Interviewer: The target is a cell division inhibitor from Thalassotalea: MNNLTTVSTTAKRPIHWLNVKSIQEVSQASLQYVDICKRHALDKKWVLLVNPEGEAIAALNDLPHLDKSKILKVNTTKTPVSFDNIKSALCKGNCSAVVLCNPCLKQQEIAELQKYARLGKTECVVLTNNKTIH

The starting nanobody, numbered sequentially along its chain, is: QVQLVESGGGLVQAGGSLRLSCAASRSKVRPNIMGWYRQAPGKQRELVADIFLSGRTIYADSVKGRFTIARDNAKNTAYLQMNSLKPEDTAVYYCNAVYLDNVLRILWGQGTQVTVSS

Structure prediction before any mutation:
């Protein structure tokens, strides 16, 4: 058996560019940040975190060998991040992942994020405290 | 309280194969991520492979096509099948696990030596 075939088969699986996750507790959010950052650990592009909870994001300090200099945090306290700004972050190709924490977006807007994530080859993860969007 | 128990290291000739295993003993929950790192003498510890609960895998470029990571969720065990081994694969291999048990926990095994001779 060819070992290269195993790697190619894994790489050929459909990529879910949009992942929506329901988060009820801080420790669940911490797990998601760790999971996302490890999935992108070997990528040189930015991992962008939009409005991450401070307590939850502290878990990244315990990640083995994570390059934290590629993790960009944006916190907005007065104005929710607009759909246009999110589309731009996804499409520019500067990020390997964009994580949206409780974004103020309509269901239709969230569903459209997959298109822009695919165009920019940027994984989009939506963390929400609401029960499933669908 | 949870411990990572590693096994399967040893001495092997170039071109040979080894299979490492890492069991998360006494774990009440399945680890969300299990993986392997390695450290050769005089070098920094580097990621070899991770496997996520979803089944997704990540491999360092230096091992792609030669190493395969898998997990048995019933036993909370990860396996690293190492084929076509080269002398530059010689290192101490460390298991790593990330899981959520009321709090997020990140654990390391004590390491197992893999030596690949010419």
């Amino acid at each position: 058996m060819n070992n290269l075939t195993t790697v190619s088969t894994t790489a050929k699986r459909p990529i879910h560019w949009l992942n929506v996750k329901s988060i009820q507790e801080v420790s669940q959010a911490s797990l998601q940040y760790v999971d996302i950052c490890k999935r992108h650990a070997l990528d040189k592009k930015w991992v962008l975190l939009v409005n991450p909870e401070g307590e939850a994001i502290a878990a990244l300090n315990d990640l083995p060998h994570l390059d934290k200099s590629k993790i960009l945090k944006v916190n907005t306290t007065k104005t929710p991040v607009s759909f246009d700004n999110i589309k731009s972050a996804l499409c520019k190709g500067n990020c390997s992942a964009v994580v949206l924490c409780n974004p103020c977006l309509k269901q239709q807007e969230i569903a459209e994020l997959q298109k822009y994530a695919r165009l920019g080859k940027t994984e989009c993860v939506v963390l929400t405290n609401n029960k499933t969007i669908h | 309280q949870v411990q990572l128990v590693e096994s399967g290291g040893g001495l092997v000739q170039a071109g040979g194969s080894l299979r490492l295993s890492c069991a998360a003993s006494r774990s009440k929950v399945r680890p969300n991520i299990m993986g392997w790192y390695r450290q050769a003498p005089g070098k920094q510890r580097e990621l070899v492979a991770d496997i996520f609960l979803s089944g997704r895998t990540i491999y360092a470029d230096s091992v792609k096509g030669r190493f395969t990571i898998a997990r048995d969720n019933a036993k909370n065990t990860a396996y690293l099948q190492m084929n076509s081994l080269k002398p530059e694969d010689t290192a101490v291999y460390y298991c790593n696990a990330v899981y959520l048990d009321n709090v997020l926990r990140i654990l390391w095994g004590q390491g197992t030596q893999v030596t690949v001779s010419s």

Designer: All structures and binding outcomes here are computational estimates, and none has been measured.

Interviewer: What happens in the first round, with D50E?

Designer: It brings a large predicted loss. The binder's Asp50, in CDR2, forms a salt bridge with the target's Lys38. Glutamate keeps the bridge, but the pose shifts. The binder's Ile33 and Phe52 leave the target's Asp35, and its Asn32 leaves Leu31, while new packing appears at its Tyr37 and Leu100. The longer side chain probably holds the right charge at an awkward distance.

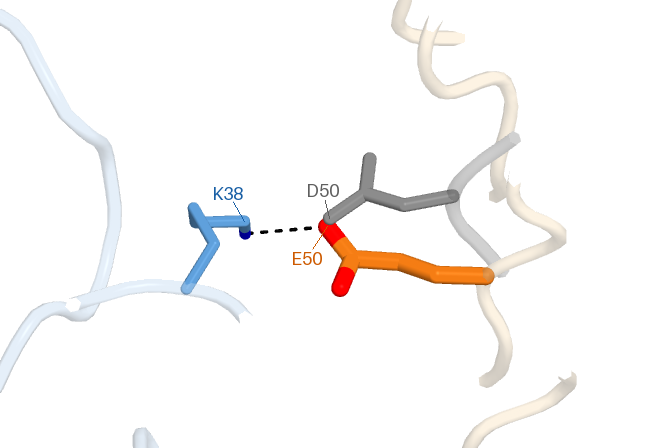
D50E is shown beside the target's Lys38, with the old side chain gray, the new one orange and target residues blue. In every panel, a dashed line is a polar contact in that particular model; the text counts only contacts that most of the models share.

Interviewer: What about F52H/T57M, both in CDR2?

Designer: The pair gives a predicted loss. The binder's Phe52 lies against Asp35, Lys38 and Arg39 on a target helix, whereas histidine only grazes Asp35. Met57 brushes the target's Lys12, where threonine had no steady partner. The pose moves, and new polar contacts to Asp35 and Lys38 don't make up the difference. I suspect the lost phenyl packing, though neither mutation appears alone.

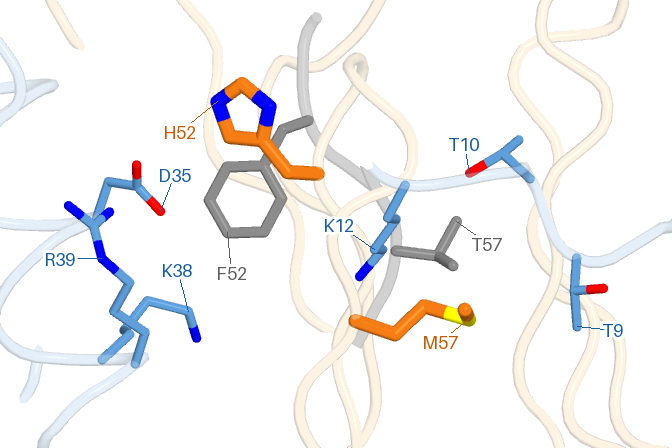
F52H and T57M are shown with target residues including Lys12, Asp35, Lys38 and Arg39.

Interviewer: And R30T/I58V?

Designer: That is a predicted gain, and it becomes the template, the design that later mutations build on. The binder's position 30, in CDR1, has no lasting target contact before or after. In CDR2, Val58 rests on the target's Arg39 and Leu42 just as isoleucine did. The contacts don't explain the improvement or single out either mutation.

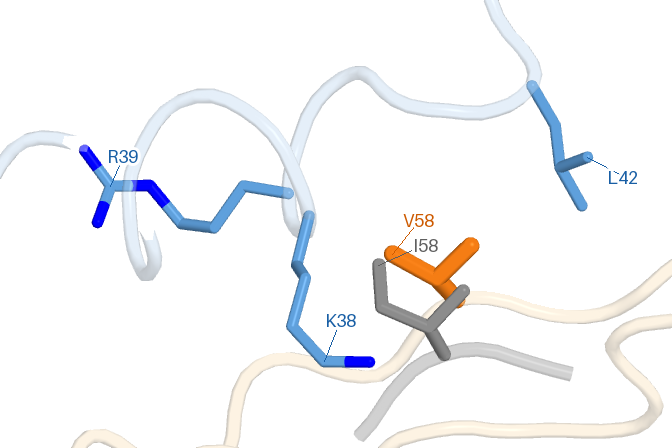
I58V is shown near the target's Lys38, Arg39 and Leu42.

Interviewer: How does N32M/R56Y/N96L fare?

Designer: The predicted loss is large, with no reliable placement on the target. In the template, Asn32 of CDR1 touches the target's Leu31, and Asn96 of CDR3 just reaches Lys38. Arg56 of CDR2 contacts the target's Ile15 and pairs with Glu123, but sits close to the like-charged Arg39. All three become more hydrophobic together, so I can't separate their effects.

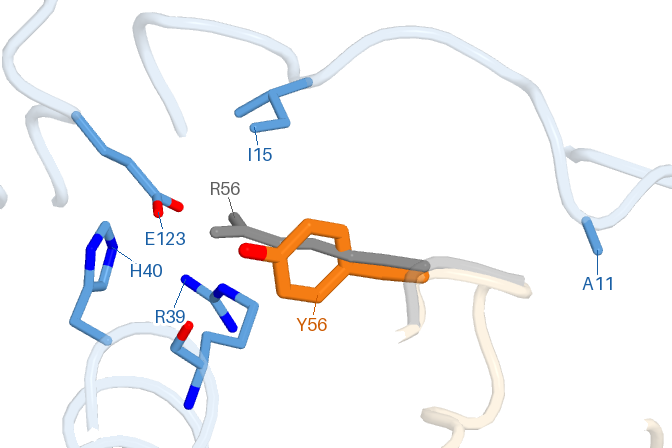
R56Y is laid onto the template's pose, near the target's Ile15, Arg39 and Glu123.

Interviewer: Where does I33R/V58D lead?

Designer: To a large predicted loss, and the binder finds no convincing pose. Its Ile33, in CDR1, packs against the target's Asp35 and Lys38, and its Val58 against Arg39 and Leu42. New charges might seem to complement Asp35 and Arg39, but they also put arginine near Lys38 and aspartate near a leucine. These spots may need nonpolar packing more.

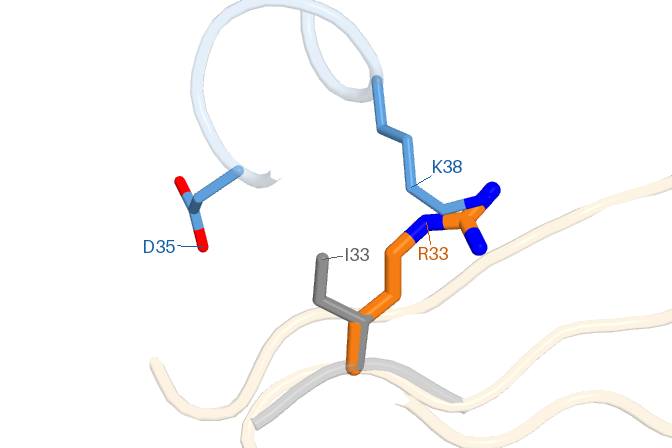
I33R is overlaid on the template's pose beside the target's Asp35 and Lys38.

Interviewer: What does I33L/D50V do?

Designer: It also produces a large predicted loss, leaving the pose uncertain. Valine cannot form the salt bridge that the binder's Asp50 makes with the target's Lys38. That is a plausible cause, although Leu33 also reshapes the surface that meets Asp35 and the same lysine.

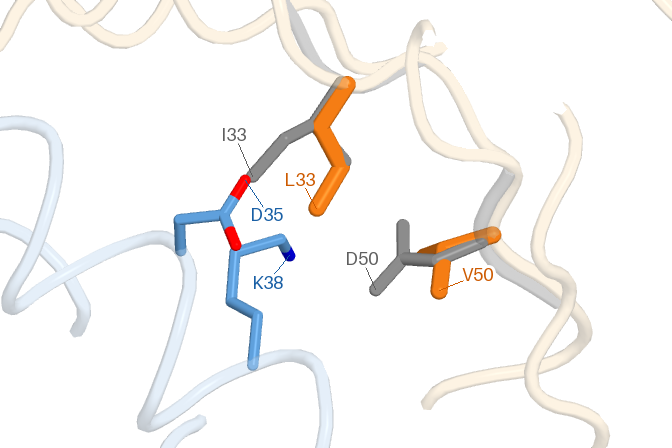
I33L and D50V are placed on the template's pose, with the target's Asp35 and Lys38.

Interviewer: And L104I by itself?

Designer: A large predicted loss follows, with no dependable pose. The binder's Leu104, in CDR3, sits against the target's helical Ser30 and Leu31. Isoleucine has the same size and similar hydrophobicity but branches nearer the backbone, so leucine's particular shape seems to matter.

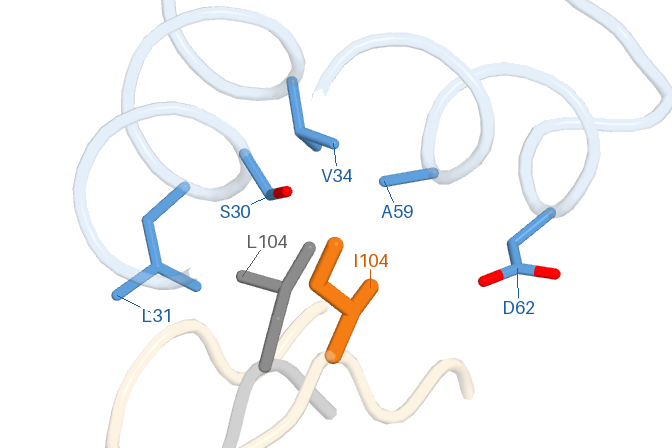
L104I is shown with the target's Ser30, Leu31, Val34, Ala59 and Asp62.

Interviewer: What comes of F52L/Y59F/L104N?

Designer: Another large predicted loss, and the complex is unresolved. The binder gives up the Phe52 ring over the target's Asp35, Lys38 and Arg39, and puts a polar amide where Leu104 met Ser30 and Leu31. Its Tyr59, in CDR2, only skims the target's Leu42, so I suspect the other two mutations more, without being able to isolate them.

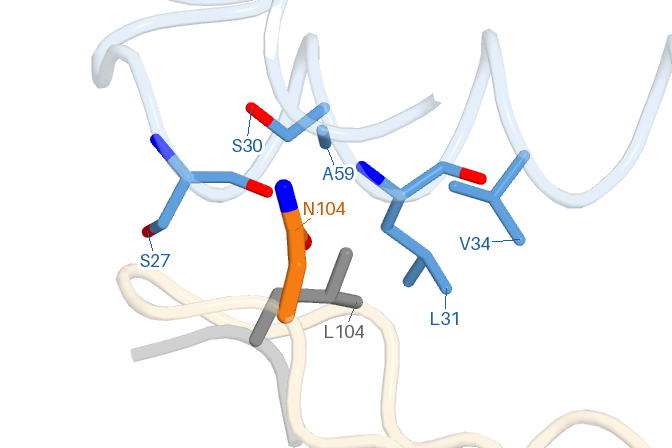
L104N is superimposed on the template's pose, near the target's Ser30, Leu31 and Val34.

Interviewer: How about V98L?

Designer: This mutation alone causes a large predicted loss. The binder's Val98, in CDR3, meets the target's Val34 in a small hydrophobic contact, and with leucine no trustworthy pose emerges. There may be no room for the extra carbon.

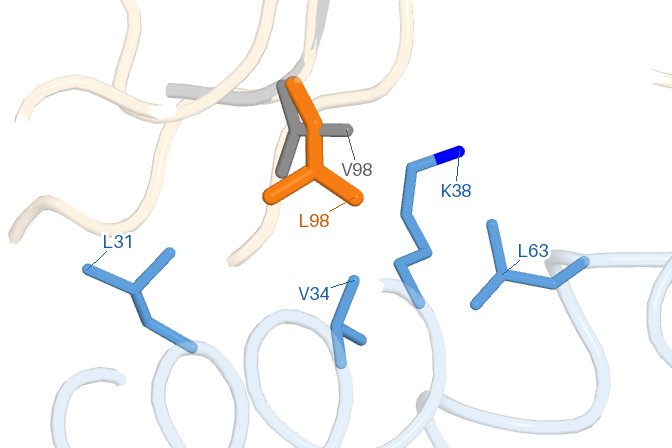
V98L is laid onto the template's pose among the target's Leu31, Val34, Lys38 and Leu63.

Interviewer: What is the result of Y59W/L100V?

Designer: Predicted binding is about the same, so the template stays. In CDR3, Val100 keeps leucine's contacts with the target's Ser27 and Leu31 but drops Gln28. The binder's Trp59 packs against the target's Thr9 in place of tyrosine's light touch on Leu42. Its Lys64 and Ala70 also reach the target's N-terminal stretch, while its Arg56 loses Glu123. These changes may offset one another, or each may matter little.

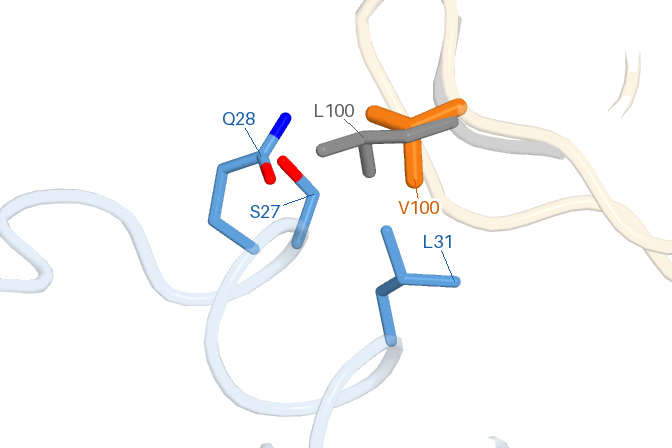
L100V is shown with the old binder laid onto the new pose, beside the target's Ser27, Gln28 and Leu31.

Interviewer: And S54N/G55S/L104M?

Designer: Together they make a large predicted loss. In CDR2, position 54 stays free of steady contact and Ser55 newly grazes the target's Thr5. The binder's Met104 lies against the target's Val34 and Ala59, whereas leucine met Ser30 and Leu31. That relocation fits a need for leucine's shape, though replacing the flexible Gly55 could also strain CDR2.

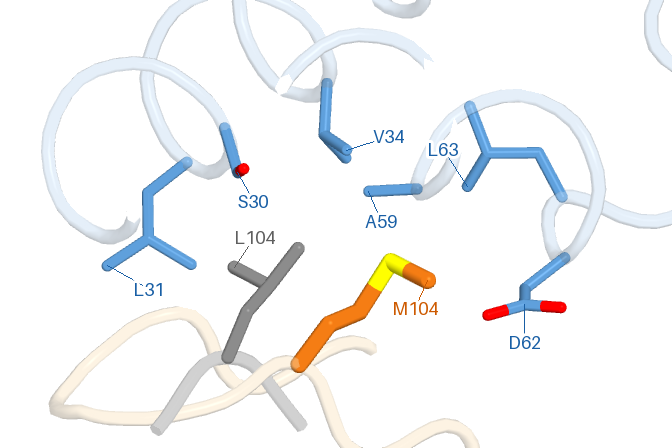
L104M is shown with target residues including Ser30, Leu31, Val34 and Ala59.

Interviewer: What happens with R56K/L104S?

Designer: The prediction is a large loss, without a credible pose. Lysine keeps the binder's positive charge at the position near the target's Arg39 and Glu123, while serine removes most of the side chain that covered Ser30 and Leu31. Given L104I, I suspect position 104, but the lysine may contribute.

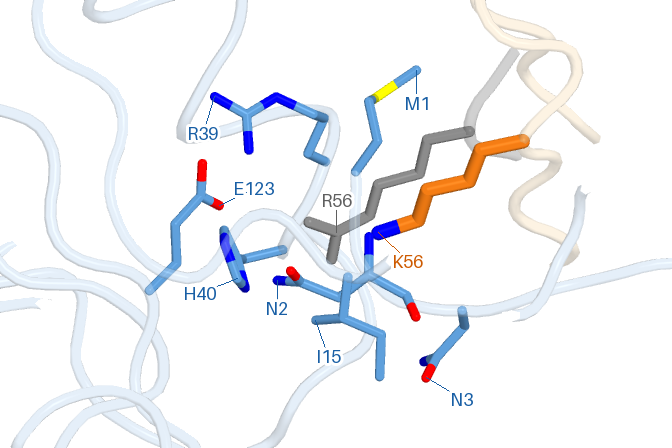
R56K is shown with target residues including Ile15, Arg39, His40 and Glu123.

Interviewer: What about reversing that charge with R56D?

Designer: It yields a predicted gain and becomes the new template. The binder's Arg56 reached the target's Ile15 and Glu123 but faced the positive Arg39. Aspartate gives up the first two and forms salt bridges with Arg39 and with Arg13, in a target loop. Elsewhere, the binder's Asn96 gains a hydrogen bond to Lys38 and its Ile106 slips off Asp62. An acid appears to suit this basic patch.

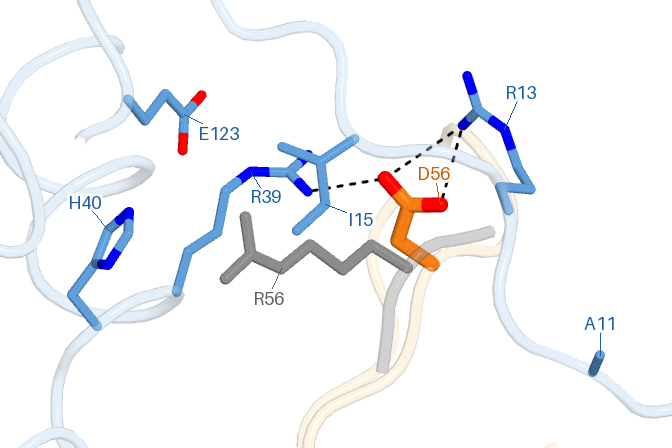
R56D is shown with target residues including Arg13, Ile15, Arg39 and Glu123.

Interviewer: How does S54D/T57I/Y99I do on that template?

Designer: The result is a predicted gain, and all three mutations carry forward. The binder's Ser54 hardly reached the target's Arg13 and Arg39, but Asp54 makes salt bridges with both, while Asp56 keeps its bridge to Arg39. The binder's Ile57 lightly touches the target's Thr10 and Ala11, and its Ile106 regains Asp62. Position 99, in CDR3, has no steady partner either way. Asp54 is the likeliest contributor, though it isn't isolated.

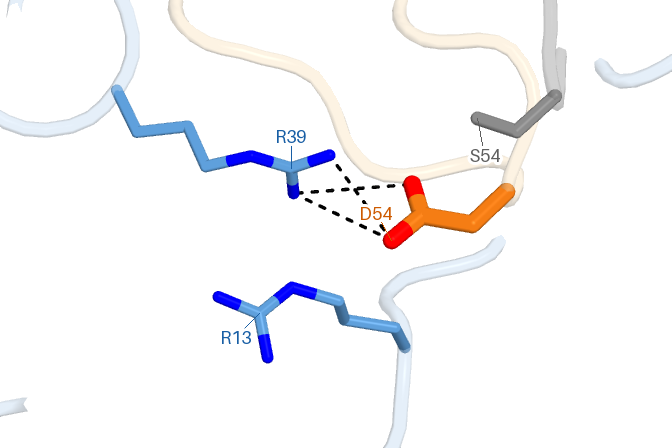
S54D is shown beside the target's Arg13 and Arg39.

Interviewer: And D56S?

Designer: There is essentially no predicted change, and the template keeps aspartate. The binder's Ser56 makes a hydrogen bond to the target's Arg39 in place of the salt bridge. With Asp54 already serving the basic patch, a second acid seems dispensable.

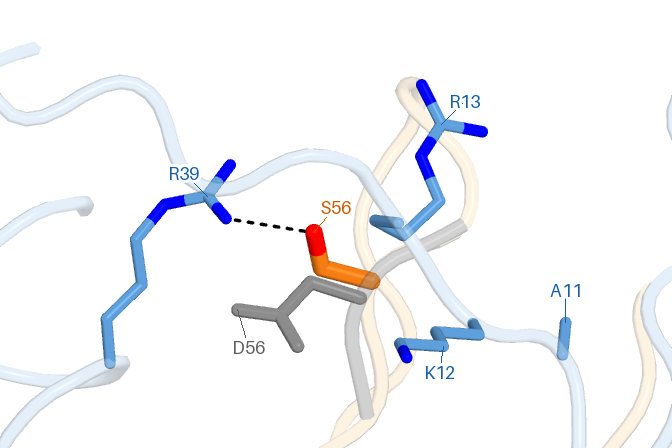
D56S is shown near the target's Ala11, Lys12, Arg13 and Arg39.

Interviewer: What does D56R/I57L/I99L give?

Designer: Predicted binding holds about level, so the template stands. The binder's Arg56 again sits near the target's Arg39 and pairs with Glu123. Leu57 and Leu99 make no steady contact, and the binder loses some packing of Asp54 on Arg13 and of Ile106 on Asp62. Arginine is therefore tolerated in this combination, perhaps because Asp54 now offsets the nearby positive charge.

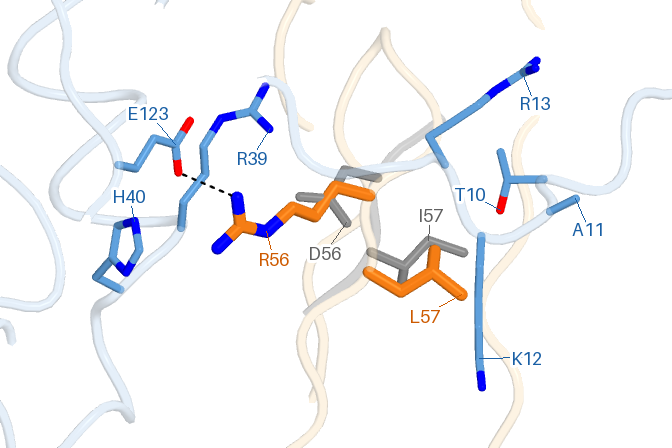
D56R and I57L are shown with target residues including Thr10, Ala11, Arg13, Arg39 and Glu123.

Interviewer: And D50Y/I57V/L104V?

Designer: That is a large predicted loss, with no well-defined pose. Tyrosine removes the binder's acid facing the target's Lys38, and valine shortens the side chain against Ser30 and Leu31. Both positions have proved sensitive to single mutations, whereas Ile57 has only a glancing contact, but the blame can't be divided.

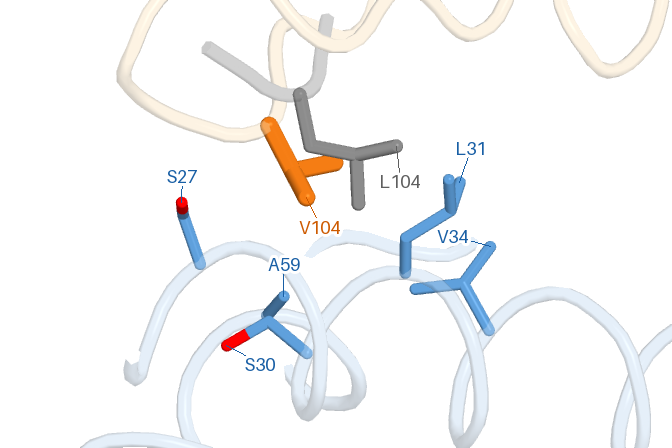
L104V is shown with the target's Ser27, Ser30, Leu31, Val34 and Ala59.

Interviewer: Which design comes out best overall?

Designer: The template carrying R30T/S54D/R56D/T57I/I58V/Y99I, which has a confidently modelled interface and a large predicted gain over the start: QVQLVESGGGLVQAGGSLRLSCAASRSKVTPNIMGWYRQAPGKQRELVADIFLDGDIVYADSVKGRFTIARDNAKNTAYLQMNSLKPEDTAVYYCNAVILDNVLRILWGQGTQVTVSS

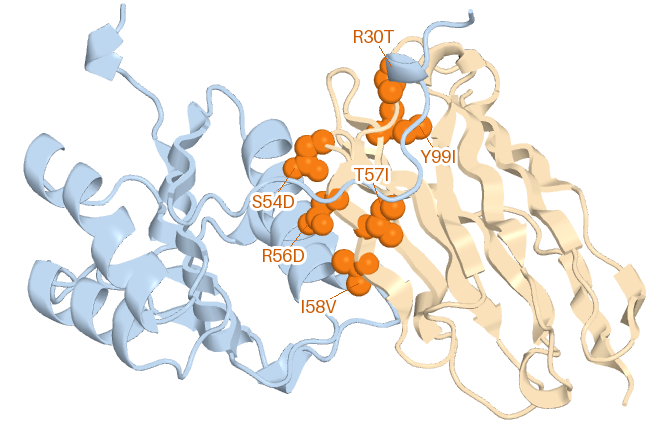
The whole final complex is shown with the target pale blue, the binder pale orange and the side chains that differ from the start as orange spheres.

Interviewer: So what does this target want from a binder?

Designer: The predictions favor a close fit along the target's helix from Ser27 to Arg39. Its Lys38 is best met by the binder's short acid Asp50, supported by hydrogen bonds from Tyr37 and Asn96. The target's Ser30, Leu31 and Val34 call for precisely shaped hydrophobic partners, the binder's Leu104 and Val98. The binder's Ile33, Phe52 and Val58 supply nonpolar packing from Asp35 to Leu42, though the evidence for them comes from combined mutations.

The target's Arg13 and Arg39 appear to favor an acid in CDR2, at position 54 or 56. With Asp54 present, position 56 is forgiving, and positions 57 and 99 seem to accept similar hydrophobic residues. The predictions argue against lengthening or removing Asp50, enlarging Val98, replacing Leu104, or trading the nonpolar packing for polar groups. At the core of this interface, even conservative mutations bring large predicted losses.